# Minibinder edits against a Brevibacterium WXG100 protein

The starting design was an 86-residue minibinder whose two helices lay along a largely helical target, a WXG100 family type VII secretion target protein from Brevibacterium.

Target sequence: MDTSFEIAIKEWMHIADTLRTHGHQTSNLQGVAWHSISADAFKRDVEARATDFHTAASLAERVSHALAVHGQAVEAVSKVVLGR

Starting design: SKKEKIKKTKKFLKQVKKLQKEHNKAAKLLALLLDEDDDDGDDDDELSPRRAKIIKLSKRVAKIIKDNIEWLADSFVKFVKDEEDN

Here is the predicted structure of the unmutated complex.
Amino acid sequence: MDTSFEIAIKEWMHIADTLRTHGHQTSNLQGVAWHSISADAFKRDVEARATDFHTAASLAERVSHALAVHGQAVEAVSKVVLGR
Amino acid sequence: SKKEKIKKTKKFLKQVKKLQKEHNKAAKLLALLLDEDDDDGDDDDELSPRRAKIIKLSKRVAKIIKDNIEWLADSFVKFVKDEEDN
């Protein structure tokens, strides 16, 4: 069992959770009454940023899952090599 | 209201530290993945494509975080200051 893979798997899931929280906080800016002339452009920018955070959260989850699969494959190969 | 706007803005900016921390964490994890390689071991079995995918996805996450930190520093702060001046 490789402790570095377990730590990385958990850390990437934590990154995903944090990014998802940031996405929600970014979307919440849309509910503020912005009054300047550039408010519409800002709101579109905010929407794009919230989407980026949710995309990044999904990608971080994919990293965690890929690390789990990779770590199991590395372990299996190591047993074959070392068990000889 | 103006008070509510300021409060929500401060709450959002408070998250910047967490975002910076996540960027540092992602960069560190990516550096560990890159560090272990380019030796002869060249075994191009199934492990190589999975490792390449992990590195690619990790880079995309780190870039998204970094780009958004830059947006906070450049665009968000300037816009909020303009709103306060009006």

The binder's first helix ran from target Val32 and Trp34, past His22, to Trp12 and Ala8. Its second helix returned from target His70, past Leu59 and Phe53, to Phe42 and Trp34. All structures and changes in binding described here came from computation, not experiment. Each candidate was made from the running best and compared with it.

1. Ser58 to Ile was predicted to be neutral. Serine had touched target Trp12, and the larger, nonpolar isoleucine also reached Val63. Elsewhere, binder Glu22 lost target Ile15 and Thr18, which may have offset the gain. The starting design remained the running best.

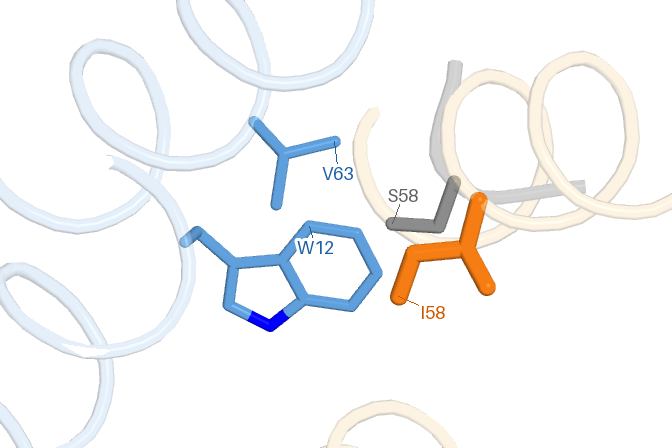
Ser58 to Ile beside target Trp12 and Val63, with the old side chain gray, the new one orange and target residues blue. Dashes in these pictures mark polar contacts in a single prediction; the description keeps to bonds found in a majority of the models.

2. Gln15 to Ile left predicted binding about the same and was not kept. Glutamine had rested against target His22, whereas isoleucine met Gln25, apparently an even exchange of one polar neighbor for another.

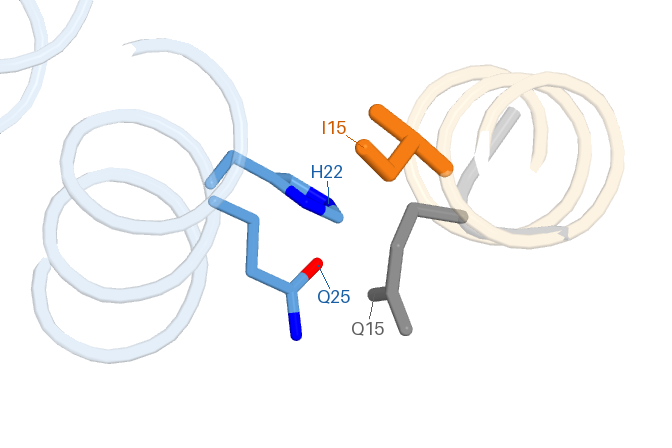
Gln15 to Ile, with target His22 and Gln25.

3. Arg50 to Lys with Asn68 to Glu came out behind in the prediction. Lysine preserved the contacts with target Val69 and His70. Glutamate stayed against target Phe53 and added a salt bridge to Arg49. These contacts did not explain the decline, and both edits were dropped.

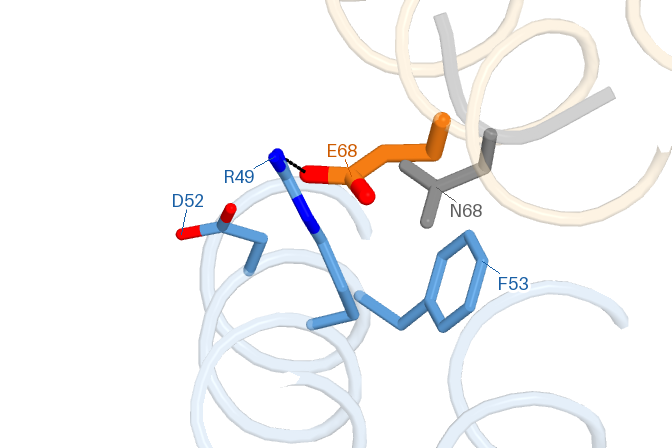
Asn68 to Glu, with target Arg49, Asp52 and Phe53.

4. Asn68 to Leu with Asn86 to Asp gave a poorer predicted binder. Leucine extended the contact from target Phe53 to Arg49 and Asp52, while the terminal aspartate only grazed Ser36. Binder Glu22 and Lys25 lost packing against target Ile15 and Glu11, respectively. Neither edit could be blamed alone, and the pair was set aside.

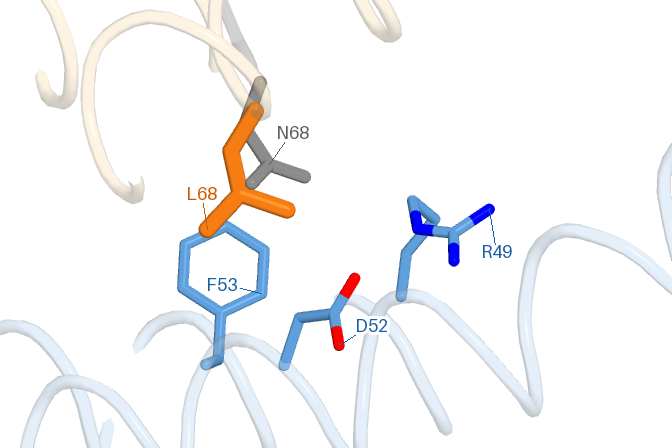
Asn68 to Leu, with target Arg49, Asp52 and Phe53.

5. Arg50 to Lys, Leu57 to Thr and Glu83 to Asp were together predicted to diminish binding greatly. The complex could not be modelled reliably, so the new contacts were unknown. Leu57 had covered target Arg62 and Val63, and Glu83 had hydrogen-bonded to the backbone of His35 and Ser36. Shorter side chains may have weakened both sites. The starting design stood.

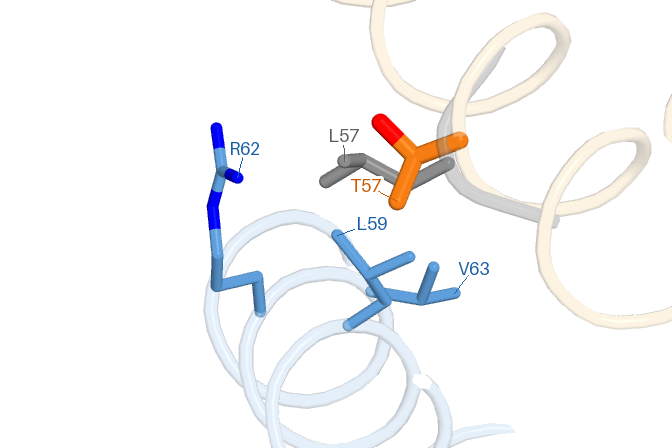
Leu57 to Thr, with target Leu59, Arg62 and Val63.

6. Lys2 to Leu, Leu33 to Met and Arg50 to Ser came out ahead in the prediction. Leu33 had lacked a steady partner, but the longer, flexible methionine reached target Ser4, Phe5 and Ala8. Serine replaced arginine's packing against target Val69 and His70 with a hydrogen bond to His70. Position 2 made no lasting contact either way. Both new interactions plausibly helped, and all three edits entered the running best.

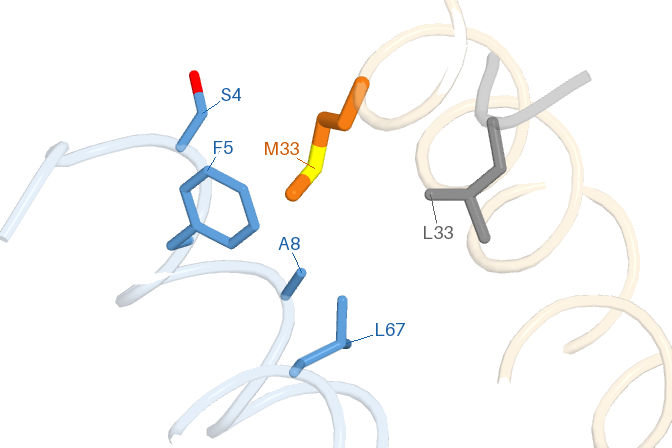
Leu33 to Met, with target Ser4, Phe5, Ala8 and Leu67, the old binder superimposed on the new pose.

7. Leu30 to Ile, Leu47 to Phe and Ile65 to Leu were predicted to be deleterious and were discarded. Leu30 had touched target Trp12 and Leu67, whereas isoleucine only brushed Trp12. Phenylalanine lost the contact with target His70, while position 65 still met Leu19. The losses suggested that shape mattered at positions 30 and 47, beyond simply being hydrophobic.

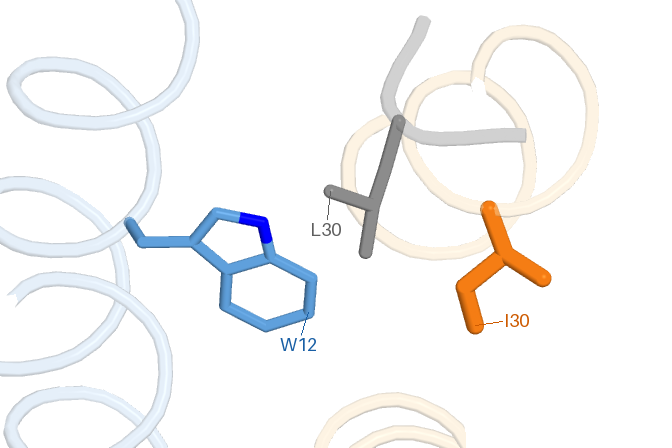
Leu30 to Ile, with target Trp12, the old binder superimposed on the new pose.

8. Asp37 to Glu was predicted to boost binding and was carried forward. Aspartate had sat against target Phe5 and Val74, nonpolar surroundings for a carboxylate. One methylene longer, glutamate lay against target His70 and hydrogen-bonded to it. Giving the acid a polar partner was the likely benefit of this single edit.

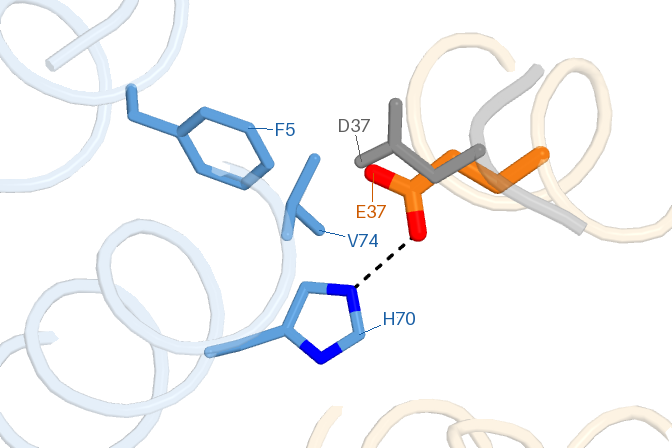
Asp37 to Glu, with target Phe5, His70 and Val74.

9. Glu22 to Met with Asp82 to Ser fell behind in the prediction. Glu22 had only skimmed the target, and methionine settled against target Ile15, Thr18 and Leu19. Serine, however, gave up aspartate's hydrogen bonds to the backbone of target His35 and to Ser36. That loss may have outweighed the added packing. Neither edit was retained.

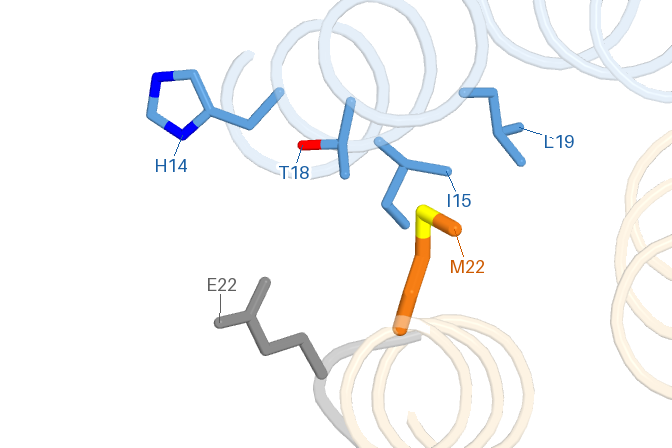
Glu22 to Met, with target His14, Ile15, Thr18 and Leu19.

10. Ser58 to Ile, now on the updated running best, was predicted to diminish binding. Both side chains touched target Trp12, but binder Ser50, Arg51 and Ile54 lost their packing against His70. Isoleucine may have nudged the helix away from a site that mattered more than in candidate 1, where the edit had been neutral. Serine stayed.

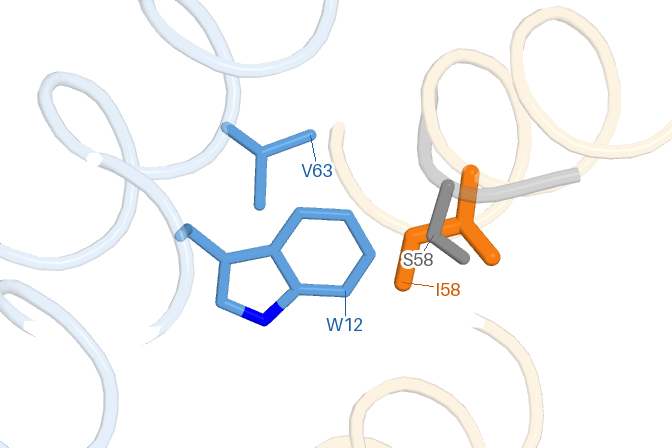
Ser58 to Ile, with target Trp12 and Val63.

11. Ala26 to Val, Leu30 to Val and Leu47 to Met made a far poorer predicted binder. Val26 added target Ile15 to the Trp12 contact, but Val30 lost Trp12 and Leu67, and Met47 lost His70, Ala73 and Val74. The binder also shifted on the target. Extra bulk at 26 and lost packing at 30 and 47 could each have contributed, and none was kept.

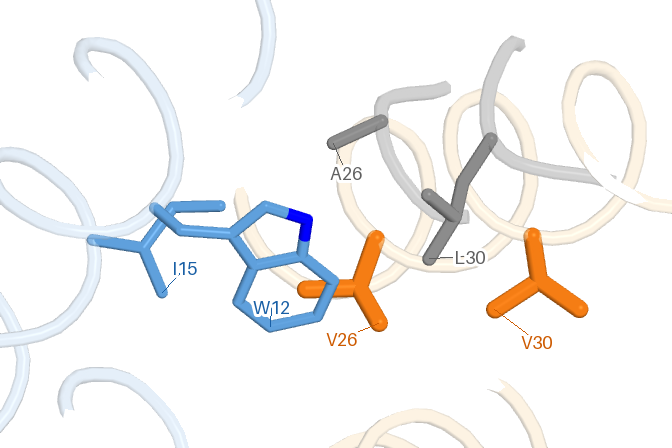
Ala26 to Val and Leu30 to Val, with target Trp12 and Ile15, the old binder superimposed on the new pose.

12. Ala26 to Phe came out far behind in the prediction. Alanine had touched target Trp12, and the ring reached Glu11 and Ile15 as well, while binder Gln15 lost its hydrogen bond to target Gln25. The broader contact probably reflected crowding where the helices needed to approach closely. Alanine was retained.

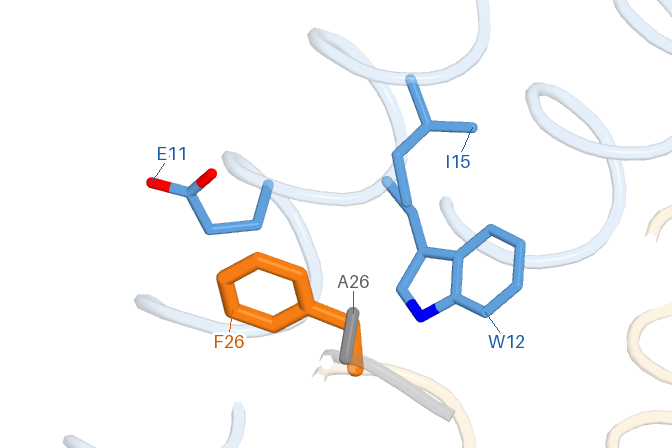
Ala26 to Phe, with target Glu11, Trp12 and Ile15.

13. Ile65 to Ala with Leu72 to Trp was predicted to be deleterious. Tryptophan firmed up a marginal contact with target Leu29, but alanine was too short to reach Leu19, and binder His23 lost target Trp12. Lost packing in the middle of the interface may have dominated. The running best was unchanged.

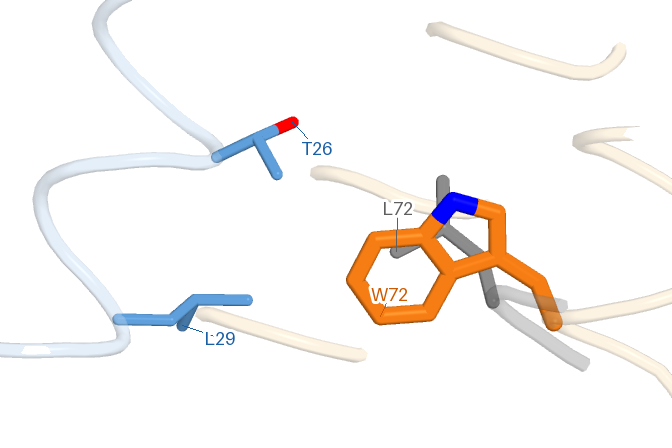
Leu72 to Trp, with target Thr26 and Leu29.

14. Arg51 to Leu with Ile54 to Ala sharply diminished predicted binding and was dropped. Position 51 still met target His70. Ile54 had spanned target Ala66, Leu67 and His70, whereas alanine touched only Leu67. Binder Leu47 also left His70, and Ser50 lost its hydrogen bond there, suggesting that the surrounding patch had loosened.

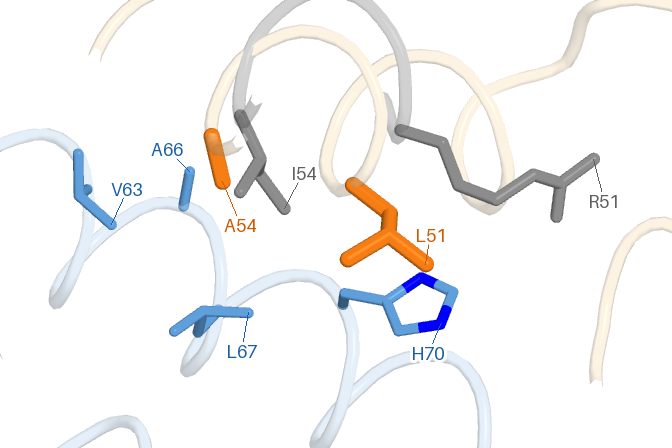
Ile54 to Ala and Arg51 to Leu, with target Val63, Ala66, Leu67 and His70.

15. Lys5 to Leu with Asn68 to Leu was predicted to be beneficial, and this became the running best. Lysine had touched only target Val32, while leucine also reached Trp34 and Phe42, a good match for a nonpolar side chain. Binder Ser1 gained a backbone hydrogen bond with target Ala33. Leu68 added target Arg49 and Asp52 to Phe53, as in the unsuccessful candidate 4. Leu5 thus seemed the likelier contributor, although it was not tested alone.

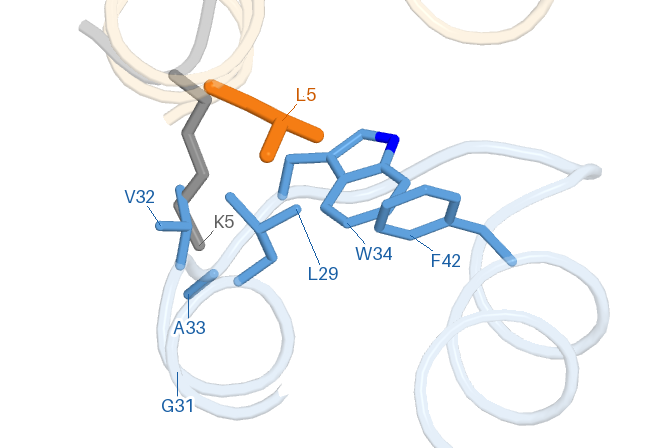
Lys5 to Leu, with target Leu29, Gly31, Val32, Ala33, Trp34 and Phe42.

16. Leu68 to Glu came out level in the prediction. Glutamate kept contact with target Asp52 and Phe53 and formed a salt bridge with Arg49, but its charge sat close to that of Asp52. Attraction and repulsion may have cancelled. Leucine remained.

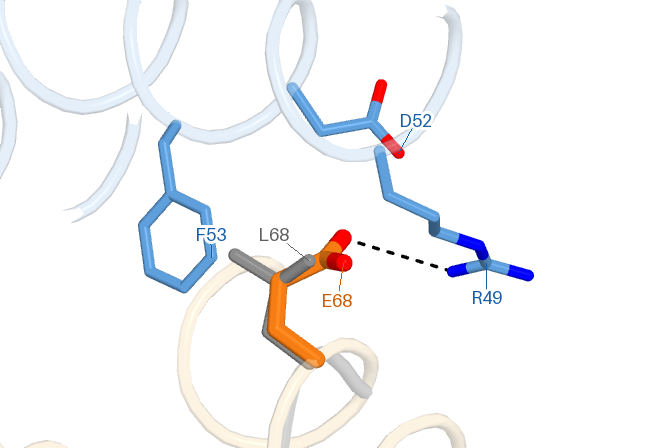
Leu68 to Glu, with target Arg49, Asp52 and Phe53.

17. Val16 to Tyr was predicted to be neutral and was not adopted. Tyrosine kept valine's contacts with target His22 and Phe53 and hydrogen-bonded to Thr26. Binder Phe12 lost those same partners, so one ring apparently took over from another.

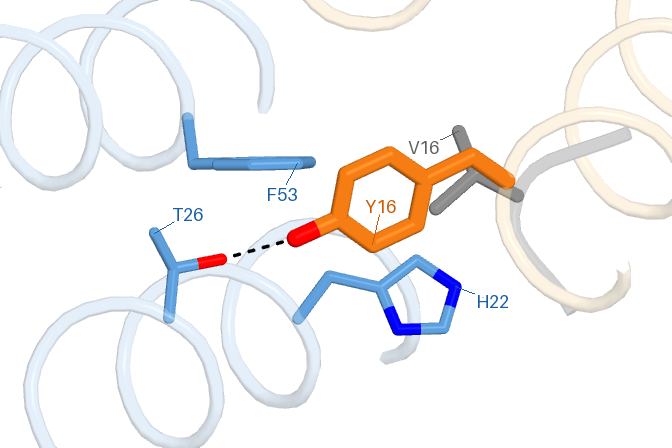
Val16 to Tyr, with target His22, Thr26 and Phe53.

18. Thr9 to Ile made no appreciable difference to predicted binding. Threonine had lacked a steady contact, and isoleucine reached target Phe42. Other binder residues, including Leu5, already covered that ring, perhaps leaving little to gain. Threonine stayed.

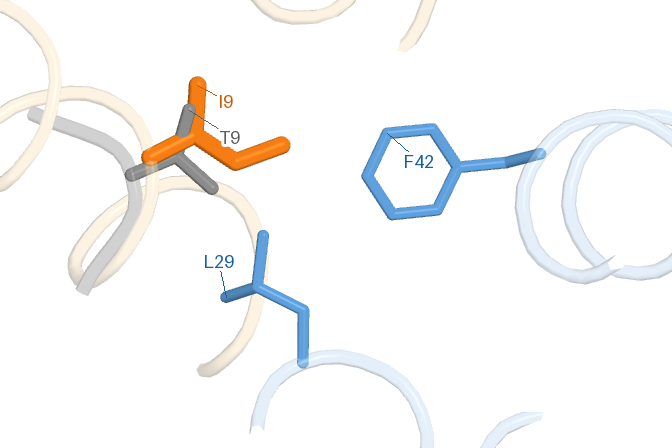
Thr9 to Ile, with target Leu29 and Phe42.

19. Met33 to Ile, Glu37 to Asp and Leu68 to Ile produced a poorer predicted binder and were discarded. Ile33 kept target Ser4 and Phe5 but lost Ala8, and Ile68 lost Arg49. Aspartate gave up the hydrogen bond to target His70 and returned to Phe5. This reversed the gain of candidate 8 and probably explained part of the decline.

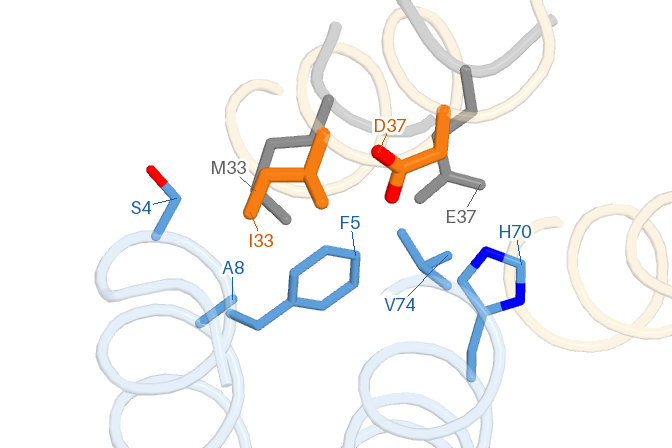
Met33 to Ile and Glu37 to Asp, with target Ser4, Phe5, Ala8, His70 and Val74.

The best design overall was candidate 15, which carried Lys2 to Leu, Lys5 to Leu, Leu33 to Met, Asp37 to Glu, Arg50 to Ser and Asn68 to Leu. It came out far ahead of the start in the prediction, with a confidently modelled interface.

Final design: SLKELIKKTKKFLKQVKKLQKEHNKAAKLLALMLDEEDDDGDDDDELSPSRAKIIKLSKRVAKIIKDLIEWLADSFVKFVKDEEDN

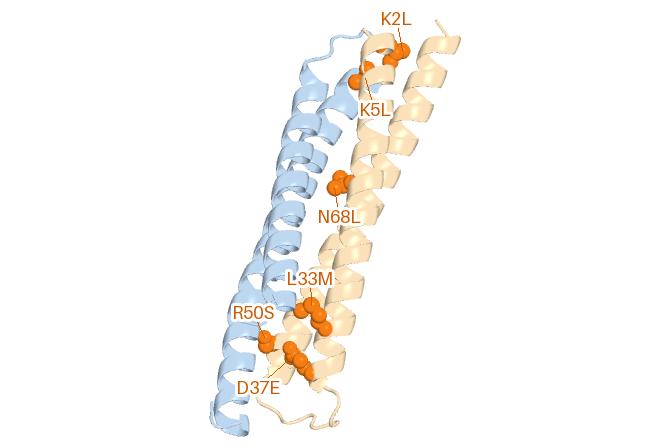
The final complex, with the target pale blue, the binder pale orange and side chains that differ from the start as orange spheres.

The predictions favored nonpolar packing at both ends of the interface: binder Leu5 against target Val32, Trp34 and Phe42, with Leu2 also reaching Trp34, and binder Met33 against target Ser4, Phe5 and Ala8. At target His70 they favored hydrogen-bonding partners, most clearly the long acid Glu37, alongside Ser50, with binder Leu47 and Ile54 packed nearby. Around target Trp12 they favored small side chains at binder positions 26 and 58 and leucine at 30. Binder Phe12 and Trp71 made broad contacts across the middle but were never varied. Binder position 68, facing the opposite charges of target Arg49 and Asp52, took leucine or glutamate about equally well.

The changes to avoid, according to the predictions, were bulk at binder position 26 and a shorter acid at 37. Trimming binder Leu30, Ile54, Leu57 or Ile65, or disturbing the hydrogen bonds from Asp82 and Glu83 to the target, also accompanied declines, though only in combined edits. Extra contact alone brought no predicted gain when it displaced a neighbor or added to a surface that was already covered.